Engineer: The site mixes lysines and an arginine with exposed aromatic and aliphatic side chains, so a binder has to accommodate positive charge while covering greasy surface. The target is the ribonuclease P protein component from Campylobacter corcagiensis, and the binder is a nanobody, numbered sequentially along its chain.

Target: MGGLVEFSPVKSQEFSIVYEKAKKWHCDPAVVYYLASSDNKFGVIASKKIGNAVKRNRAKRVVRAAFLELKDRLKPGIYVIITRANINDMEFSSVVKSLKWSFKRLEAEK

Starting nanobody: EVQLVESGGGLVQAGGSLRLSCVASGITISDDIMAWYRQPPGNERDWVATIQDDNTYYADSVKGRFTVSRDNAKNTLYLQMNSLEPEDTATYYCWDIFDDIWGQGTLVTVSS

Here is the predicted structure of the unmutated complex.
Amino acid sequence: MGGLVEFSPVKSQEFSIVYEKAKKWHCDPAVVYYLASSDNKFGVIASKKIGNAVKRNRAKRVVRAAFLELKDRLKPGIYVIITRANINDMEFSSVVKSLKWSFKRLEAEK
Amino acid sequence: EVQLVESGGGLVQAGGSLRLSCVASGITISDDIMAWYRQPPGNERDWVATIQDDNTYYADSVKGRFTVSRDNAKNTLYLQMNSLEPEDTATYYCWDIFDDIWGQGTLVTVSS
Repeated sequence: MGGLVEFSPVKSQEFSIVYEKAKKWHCDPAVVYYLASSDNKFGVIASKKIGNAVKRNRAKRVVRAAFLELKDRLKPGIYVIITRANINDMEFSSVVKSLKWSFKRLEAEK
Repeated sequence: EVQLVESGGGLVQAGGSLRLSCVASGITISDDIMAWYRQPPGNERDWVATIQDDNTYYADSVKGRFTVSRDNAKNTLYLQMNSLEPEDTATYYCWDIFDDIWGQGTLVTVSS
């Protein structure tokens, strides 16, 4: 694994805590939730509104790849990223920039 | 244009029930991630419930009393509120997460 920071999947019961208590930020490709925690957790959601299963899976892969590039700069916590339809029309570097800015706005950067 | 319009608010006695509606126009809410928020007088908006695909999530303060649902044929999001308490008094807003669109709100007043 690149970097030493590992993130485990967000469990079903944790979504309520994130929706209730996390800070959130909208950017072009995504809505980003951050909740400070000693546990490192990461989840990606793509609604059916994005498109068919192929488009949704691609959107999730793009977000996961962008998160992997940024994760070692992040504070511990629970990260939930909900993809928006724009992601299908964005260059990967633009997605990374948008997520990095969102993490800065959420005070999630080390 | 794109609008979300809440309705169904009003005055109700404690222990009563209300059903709020949020009708979308200019956008489709089917398969979207939709949420209800409420703003008590003099306070910030608080999260109430989210519907995400086939899953629903609720704030602890409303769990077991409120039910979020939607009717895709009517392009409408619902909030069924049972066992209402005075602390449920607030303006209730629906929110389309993907399109980042809020409704104008509907006032719910729960009297003892």

Analyst: Every structure and every effect on binding here is computed, not measured. In the starting model, the binder's framework W47 and CDR2 cover a target helix bearing F15, S16 and Y19. CDR1 and CDR3 flank the target's K49, and CDR3 also reaches strand residues K24, H26, V31 and I82. Each candidate is built on the best design so far, the incumbent, and compared with it. Replacements always refer to the binder.

Engineer: What does D53P do in CDR2?

Analyst: It scores far below the starting design. D53 only grazes the target's K48, yet with proline no reliable binding pose emerges. Proline may distort the loop, since so slight a contact hardly explains the loss.

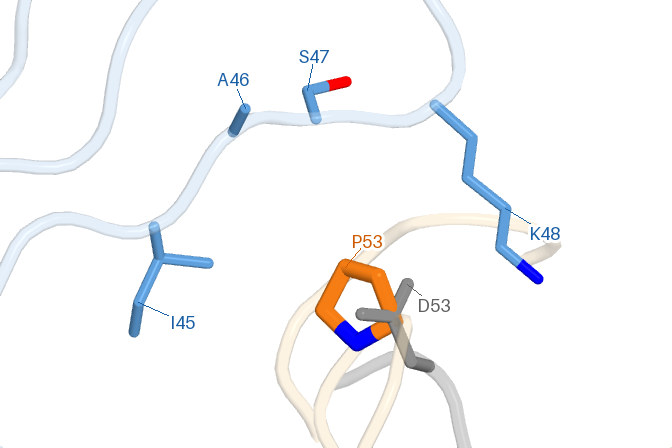
D53P near target residues I45, S47 and K48, with the old side chain gray, the new one orange and the target's residues blue. These views use one predicted model apiece and draw its polar contacts as dashes; the discussion ignores those that don't recur across predictions.

Engineer: And W95F, in CDR3?

Analyst: The calculation is essentially indifferent, so W95 stays. Tryptophan lies against the target's K24 and H26, while the smaller ring reaches only K24. The binder's D96 loses its salt bridge to K49 as D31 gains contact with that lysine, possibly an even trade.

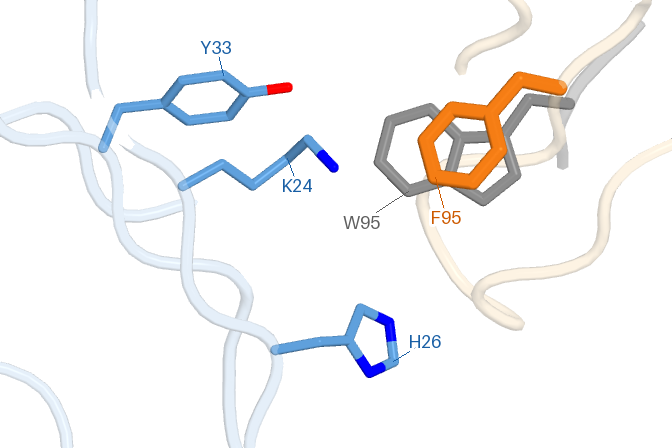
W95F beside target residues K24, H26 and Y33.

Engineer: How does I33E fare in CDR1?

Analyst: It comes out about level and is not adopted. Hydrophobic contact with the target's I82 gives way to a hydrogen bond with S47, suggesting that either chemistry serves here.

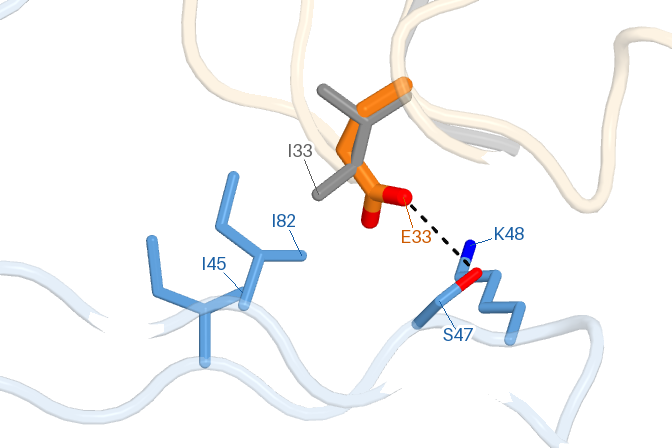
I33E with target residues I45, S47, K48 and I82.

Engineer: What about Q52R in CDR2 together with I97E in CDR3?

Analyst: The pair is favored by the calculation and becomes the incumbent. R52 keeps glutamine's hydrogen bond to the target's Y19, and its longer chain also reaches I45. Where I97 touched V31, E97 rests against Y33 and I82, hydrogen-bonds to Y33, and makes a backbone hydrogen bond to H26. The binder's Y37 gains a hydrogen bond to K24, though D96 loses its K49 salt bridge. The added contacts plausibly help, but neither replacement can take sole credit.

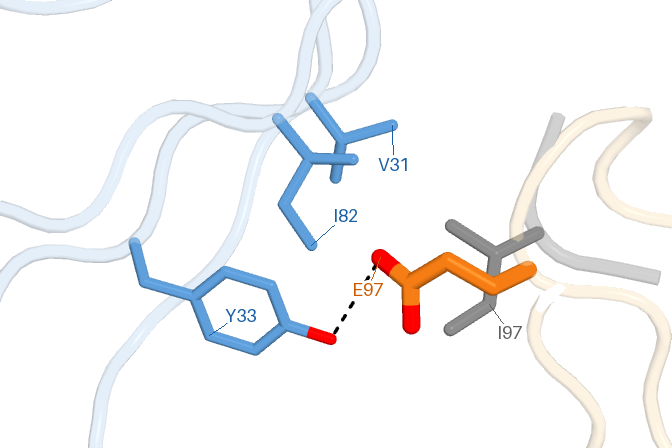
I97E among target residues V31, Y33 and I82.

Engineer: Take Y57N in CDR2 with D100T in CDR3.

Analyst: That candidate scores far below the incumbent, with no dependable pose. Y57 had covered the target's F15 and Y19, and D100 had rested on H26. Losing a ring from an aromatic patch could be costly, but the two effects are entangled.

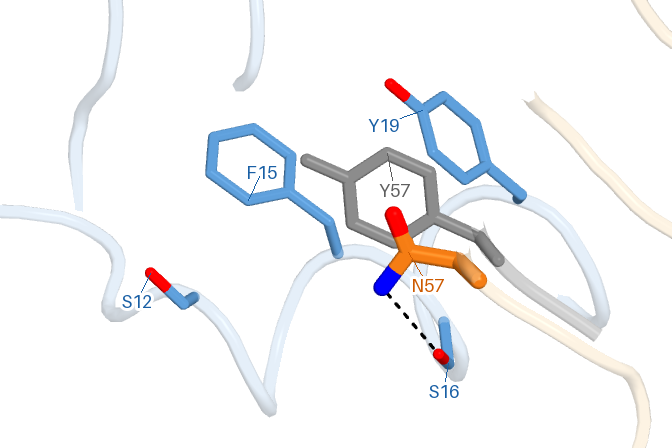
Y57N facing target residues S12, F15, S16 and Y19.

Engineer: What happens with I27E in CDR1 and T50V in CDR2?

Analyst: The calculation strongly disfavors them. I27 only brushes the target's K49, T50 sits against Y19, and the altered binder finds no convincing placement. Valine is about threonine's size, so the missing hydroxyl or the new charge at 27 may matter; the contacts cannot say which.

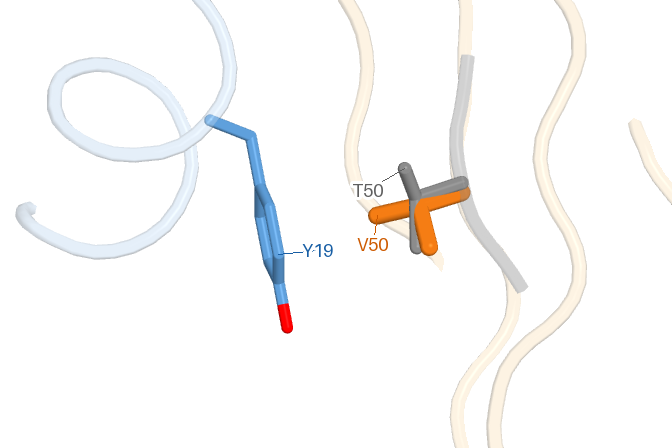
T50V next to the target's Y19.

Engineer: And D31Y in CDR1?

Analyst: It scores below the incumbent. D31 touches the target's K48 and K49 and forms a backbone-to-backbone hydrogen bond with K49; tyrosine keeps only the K48 contact. Nearby, the binder's D53 now meets K48, while E97 trades I82 for V31. I infer that a small acid fits this pair of lysines better than a bulky neutral ring.

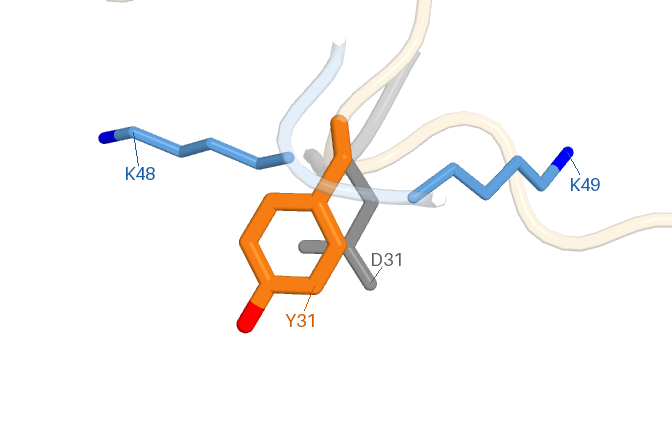
D31Y beside target residues K48 and K49.

Engineer: How about I27R in CDR1 with D53A in CDR2?

Analyst: Together they score far below the incumbent and yield no trustworthy pose. The original residues merely skim the target's K49 and K48, respectively. Adding positive charge and removing negative charge near lysines could hurt, as could disturbing the loops.

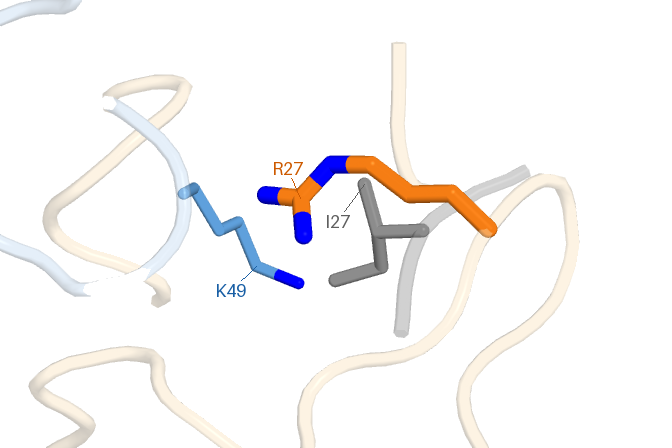
I27R near the target's K49.

Engineer: What does Y57S do alone?

Analyst: It is heavily disfavored by the calculation. The ring that lay on the target's F15 and Y19 is gone, and no reliable pose remains. A hydroxyl on a short side chain apparently cannot replace that broad surface.

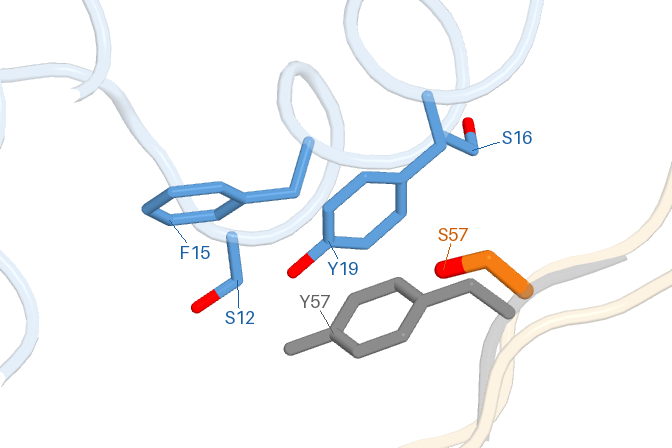
Y57S facing target residues S12, F15, S16 and Y19.

Engineer: And Y57G?

Analyst: This also scores far below the incumbent, without a credible pose. Glycine offers no side chain to the target's F15 and Y19. Along with serine and asparagine, it suggests that this patch needs a large partner.

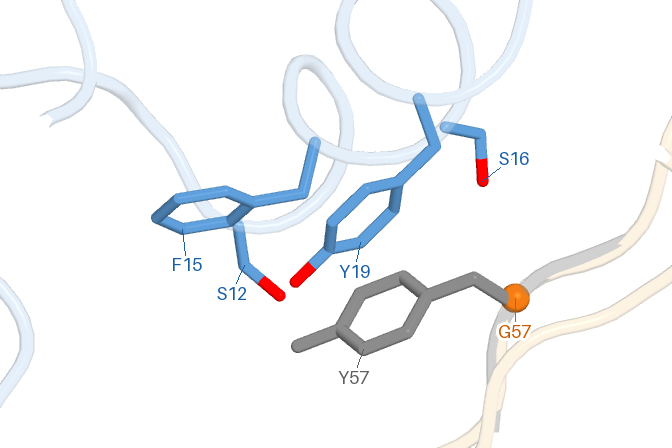
Y57G laid onto the incumbent's pose, with target residues S12, F15, S16 and Y19.

Engineer: Within CDR3, what comes of W95Q plus E97T?

Analyst: The calculation sees little difference, and the incumbent stands. Q95 leaves the target's H26 and only grazes K24. T97 keeps the backbone hydrogen bond to H26 but gives up Y33 and I82. A new salt bridge from the binder's D99 to R84 may compensate, so neither original side chain looks indispensable.

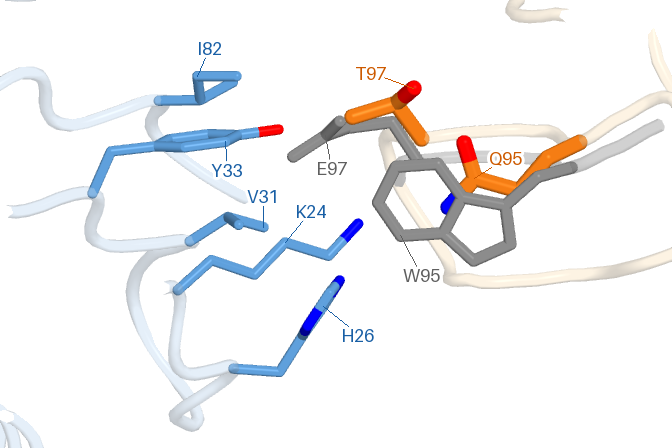
W95Q and E97T with target residues K24, H26, V31, Y33 and I82.

Engineer: Consider D31W with E97Y.

Analyst: They score far below the incumbent. No dependable pose survives to preserve D31's contacts with the target's K48 and K49, or E97's with H26, Y33 and I82. Two acids become large rings against a basic surface, so crowding and lost charge are both plausible causes.

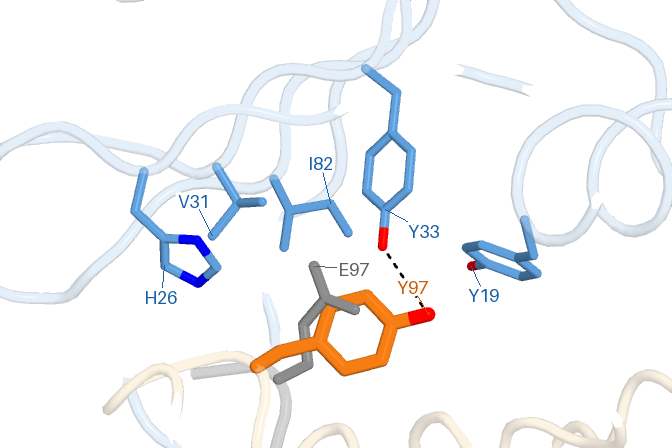
E97Y among target residues Y19, H26, V31, Y33 and I82.

Engineer: What about D31T with D99T, in CDR3?

Analyst: The calculation disfavors this candidate. T31 holds the target's K48 but lets go of K49, and T99 has no lasting contact where aspartate formed a salt bridge to K49. The binder's T28 gains a backbone hydrogen bond to that lysine, while E97 shifts from Y33 to V31. Removing two acids around K49 probably contributes.

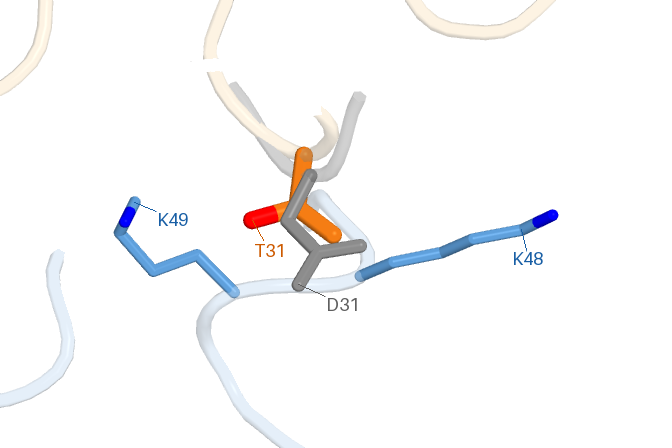
D31T beside target residues K48 and K49.

Engineer: How does Y57F do with F98D in CDR3?

Analyst: This candidate scores above the incumbent and replaces it. F57 still covers the target's F15 and Y19, suggesting that the ring matters more than the hydroxyl. F98 had touched K49, I50, R84 and A85, with a backbone hydrogen bond to R84. D98 retains only K49 and adds a hydrogen bond to S47, while E97 loses I82. The contacts do not clearly explain the gain, and either replacement could be responsible.

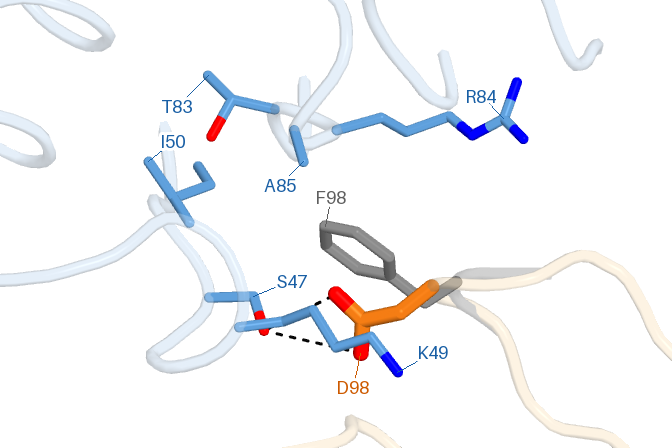
F98D with target residues S47, K49, I50, R84 and A85.

Engineer: And E97K?

Analyst: It is strongly disfavored by the calculation, with no reliable pose. In the incumbent, E97 lies against the target's V31 and Y33 and hydrogen-bonds to Y33. Since isoleucine and threonine were accommodated in earlier designs, the likelier problem is bringing positive charge toward an already basic surface.

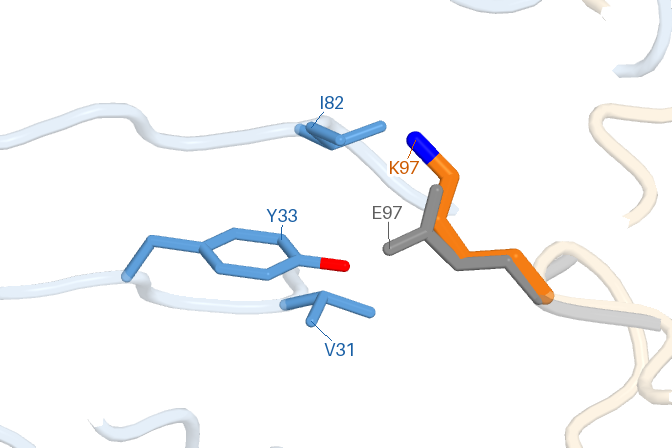
E97K laid onto the incumbent's pose, with target residues V31, Y33 and I82.

Engineer: What does D98L do?

Analyst: It scores far above the incumbent and takes its place. Leucine gives up the hydrogen bond to the target's S47, stays against K49 and restores the backbone hydrogen bond to R84. This gain belongs to a single replacement. Lysine has a long hydrocarbon stem, and leucine may suit it without the cost of stripping water from a carboxylate.

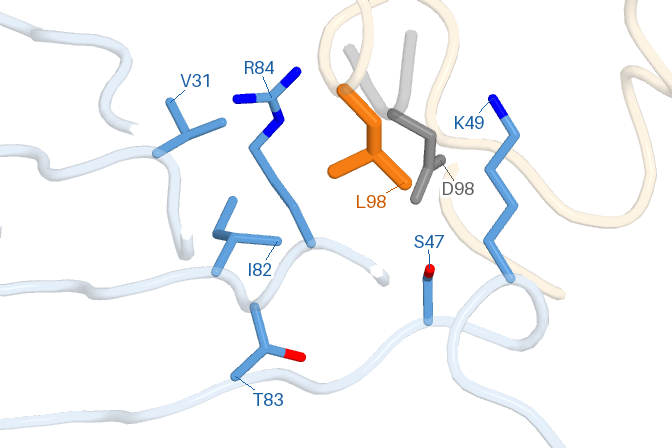
D98L among target residues V31, S47, K49, I82 and R84.

Engineer: What follows from D96S and D100L in CDR3?

Analyst: The calculation disfavors them by a wide margin. D96 only brushed the target's K49 and serine makes no persistent contact, while L100 touches H26 as aspartate did. Elsewhere, the binder loses D31's backbone hydrogen bond and D32's salt bridge to K49, plus W95's contact with K24. E97 gains a salt bridge to K24, apparently too little to compensate. These acids may contribute through overall charge or loop shape.

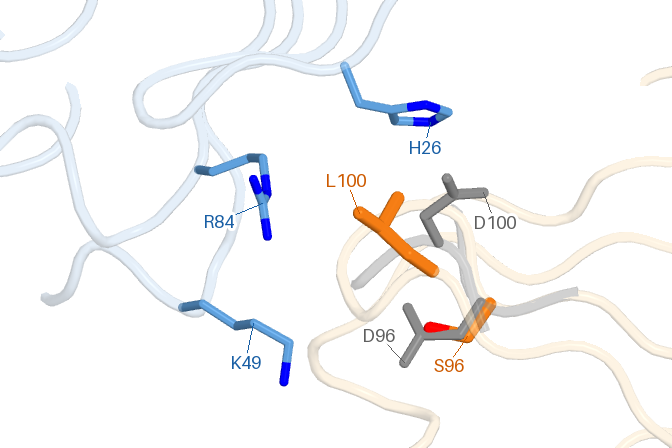
D96S and D100L with target residues H26, K49 and R84.

Engineer: And R52L with L98D?

Analyst: The pair scores far below the incumbent. L52 keeps the target's I45 but cannot hydrogen-bond to Y19, and the binder's D53 picks up contacts with K48. D98 retains both the K49 contact and the backbone hydrogen bond to R84, so that bond alone seems not to explain leucine's advantage. Aspartate already scored far below leucine here, leaving the cost of R52L uncertain.

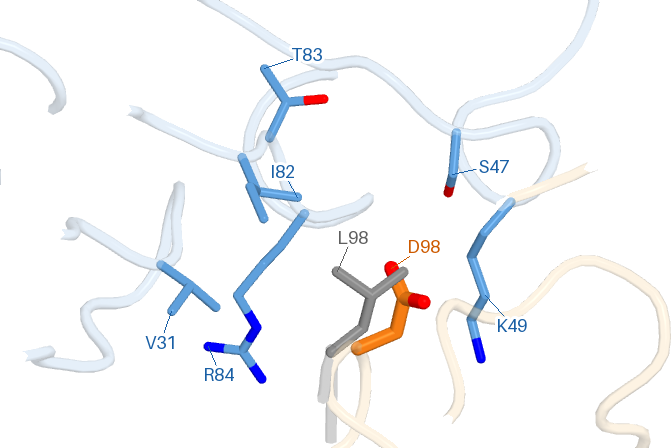
L98D among target residues V31, S47, K49, I82 and R84.

Engineer: Which design is best overall?

Analyst: The one carrying Q52R, Y57F, I97E and F98L. It scores far above the start, with a confidently predicted interface.

Final nanobody: EVQLVESGGGLVQAGGSLRLSCVASGITISDDIMAWYRQPPGNERDWVATIRDDNTFYADSVKGRFTVSRDNAKNTLYLQMNSLEPEDTATYYCWDELDDIWGQGTLVTVSS

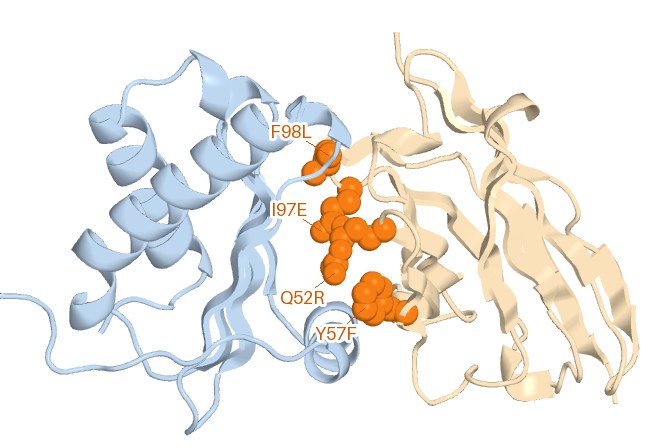
The whole final complex, with the target pale blue, the binder pale orange and side chains that differ from the start as orange spheres.

Engineer: What does this target want from a binder?

Analyst: The predictions favor an aromatic ring at binder position 57 against the target's F15 and Y19, with W47, T50 and R52 also surrounding Y19. Around the target's K48 and K49, they favor keeping D31, D32 and D99, with leucine rather than aspartate at 98. On the strands, E97 provides hydrogen bonds to H26 and Y33, although threonine can serve alongside Q95. Positions 33 and 95 appear more forgiving.

The predictions argue against small residues at 57, bulky rings at 31, proline at 53 and lysine at 97. They also caution against charging position 27 or removing both D96 and D100, though that evidence comes only from paired replacements.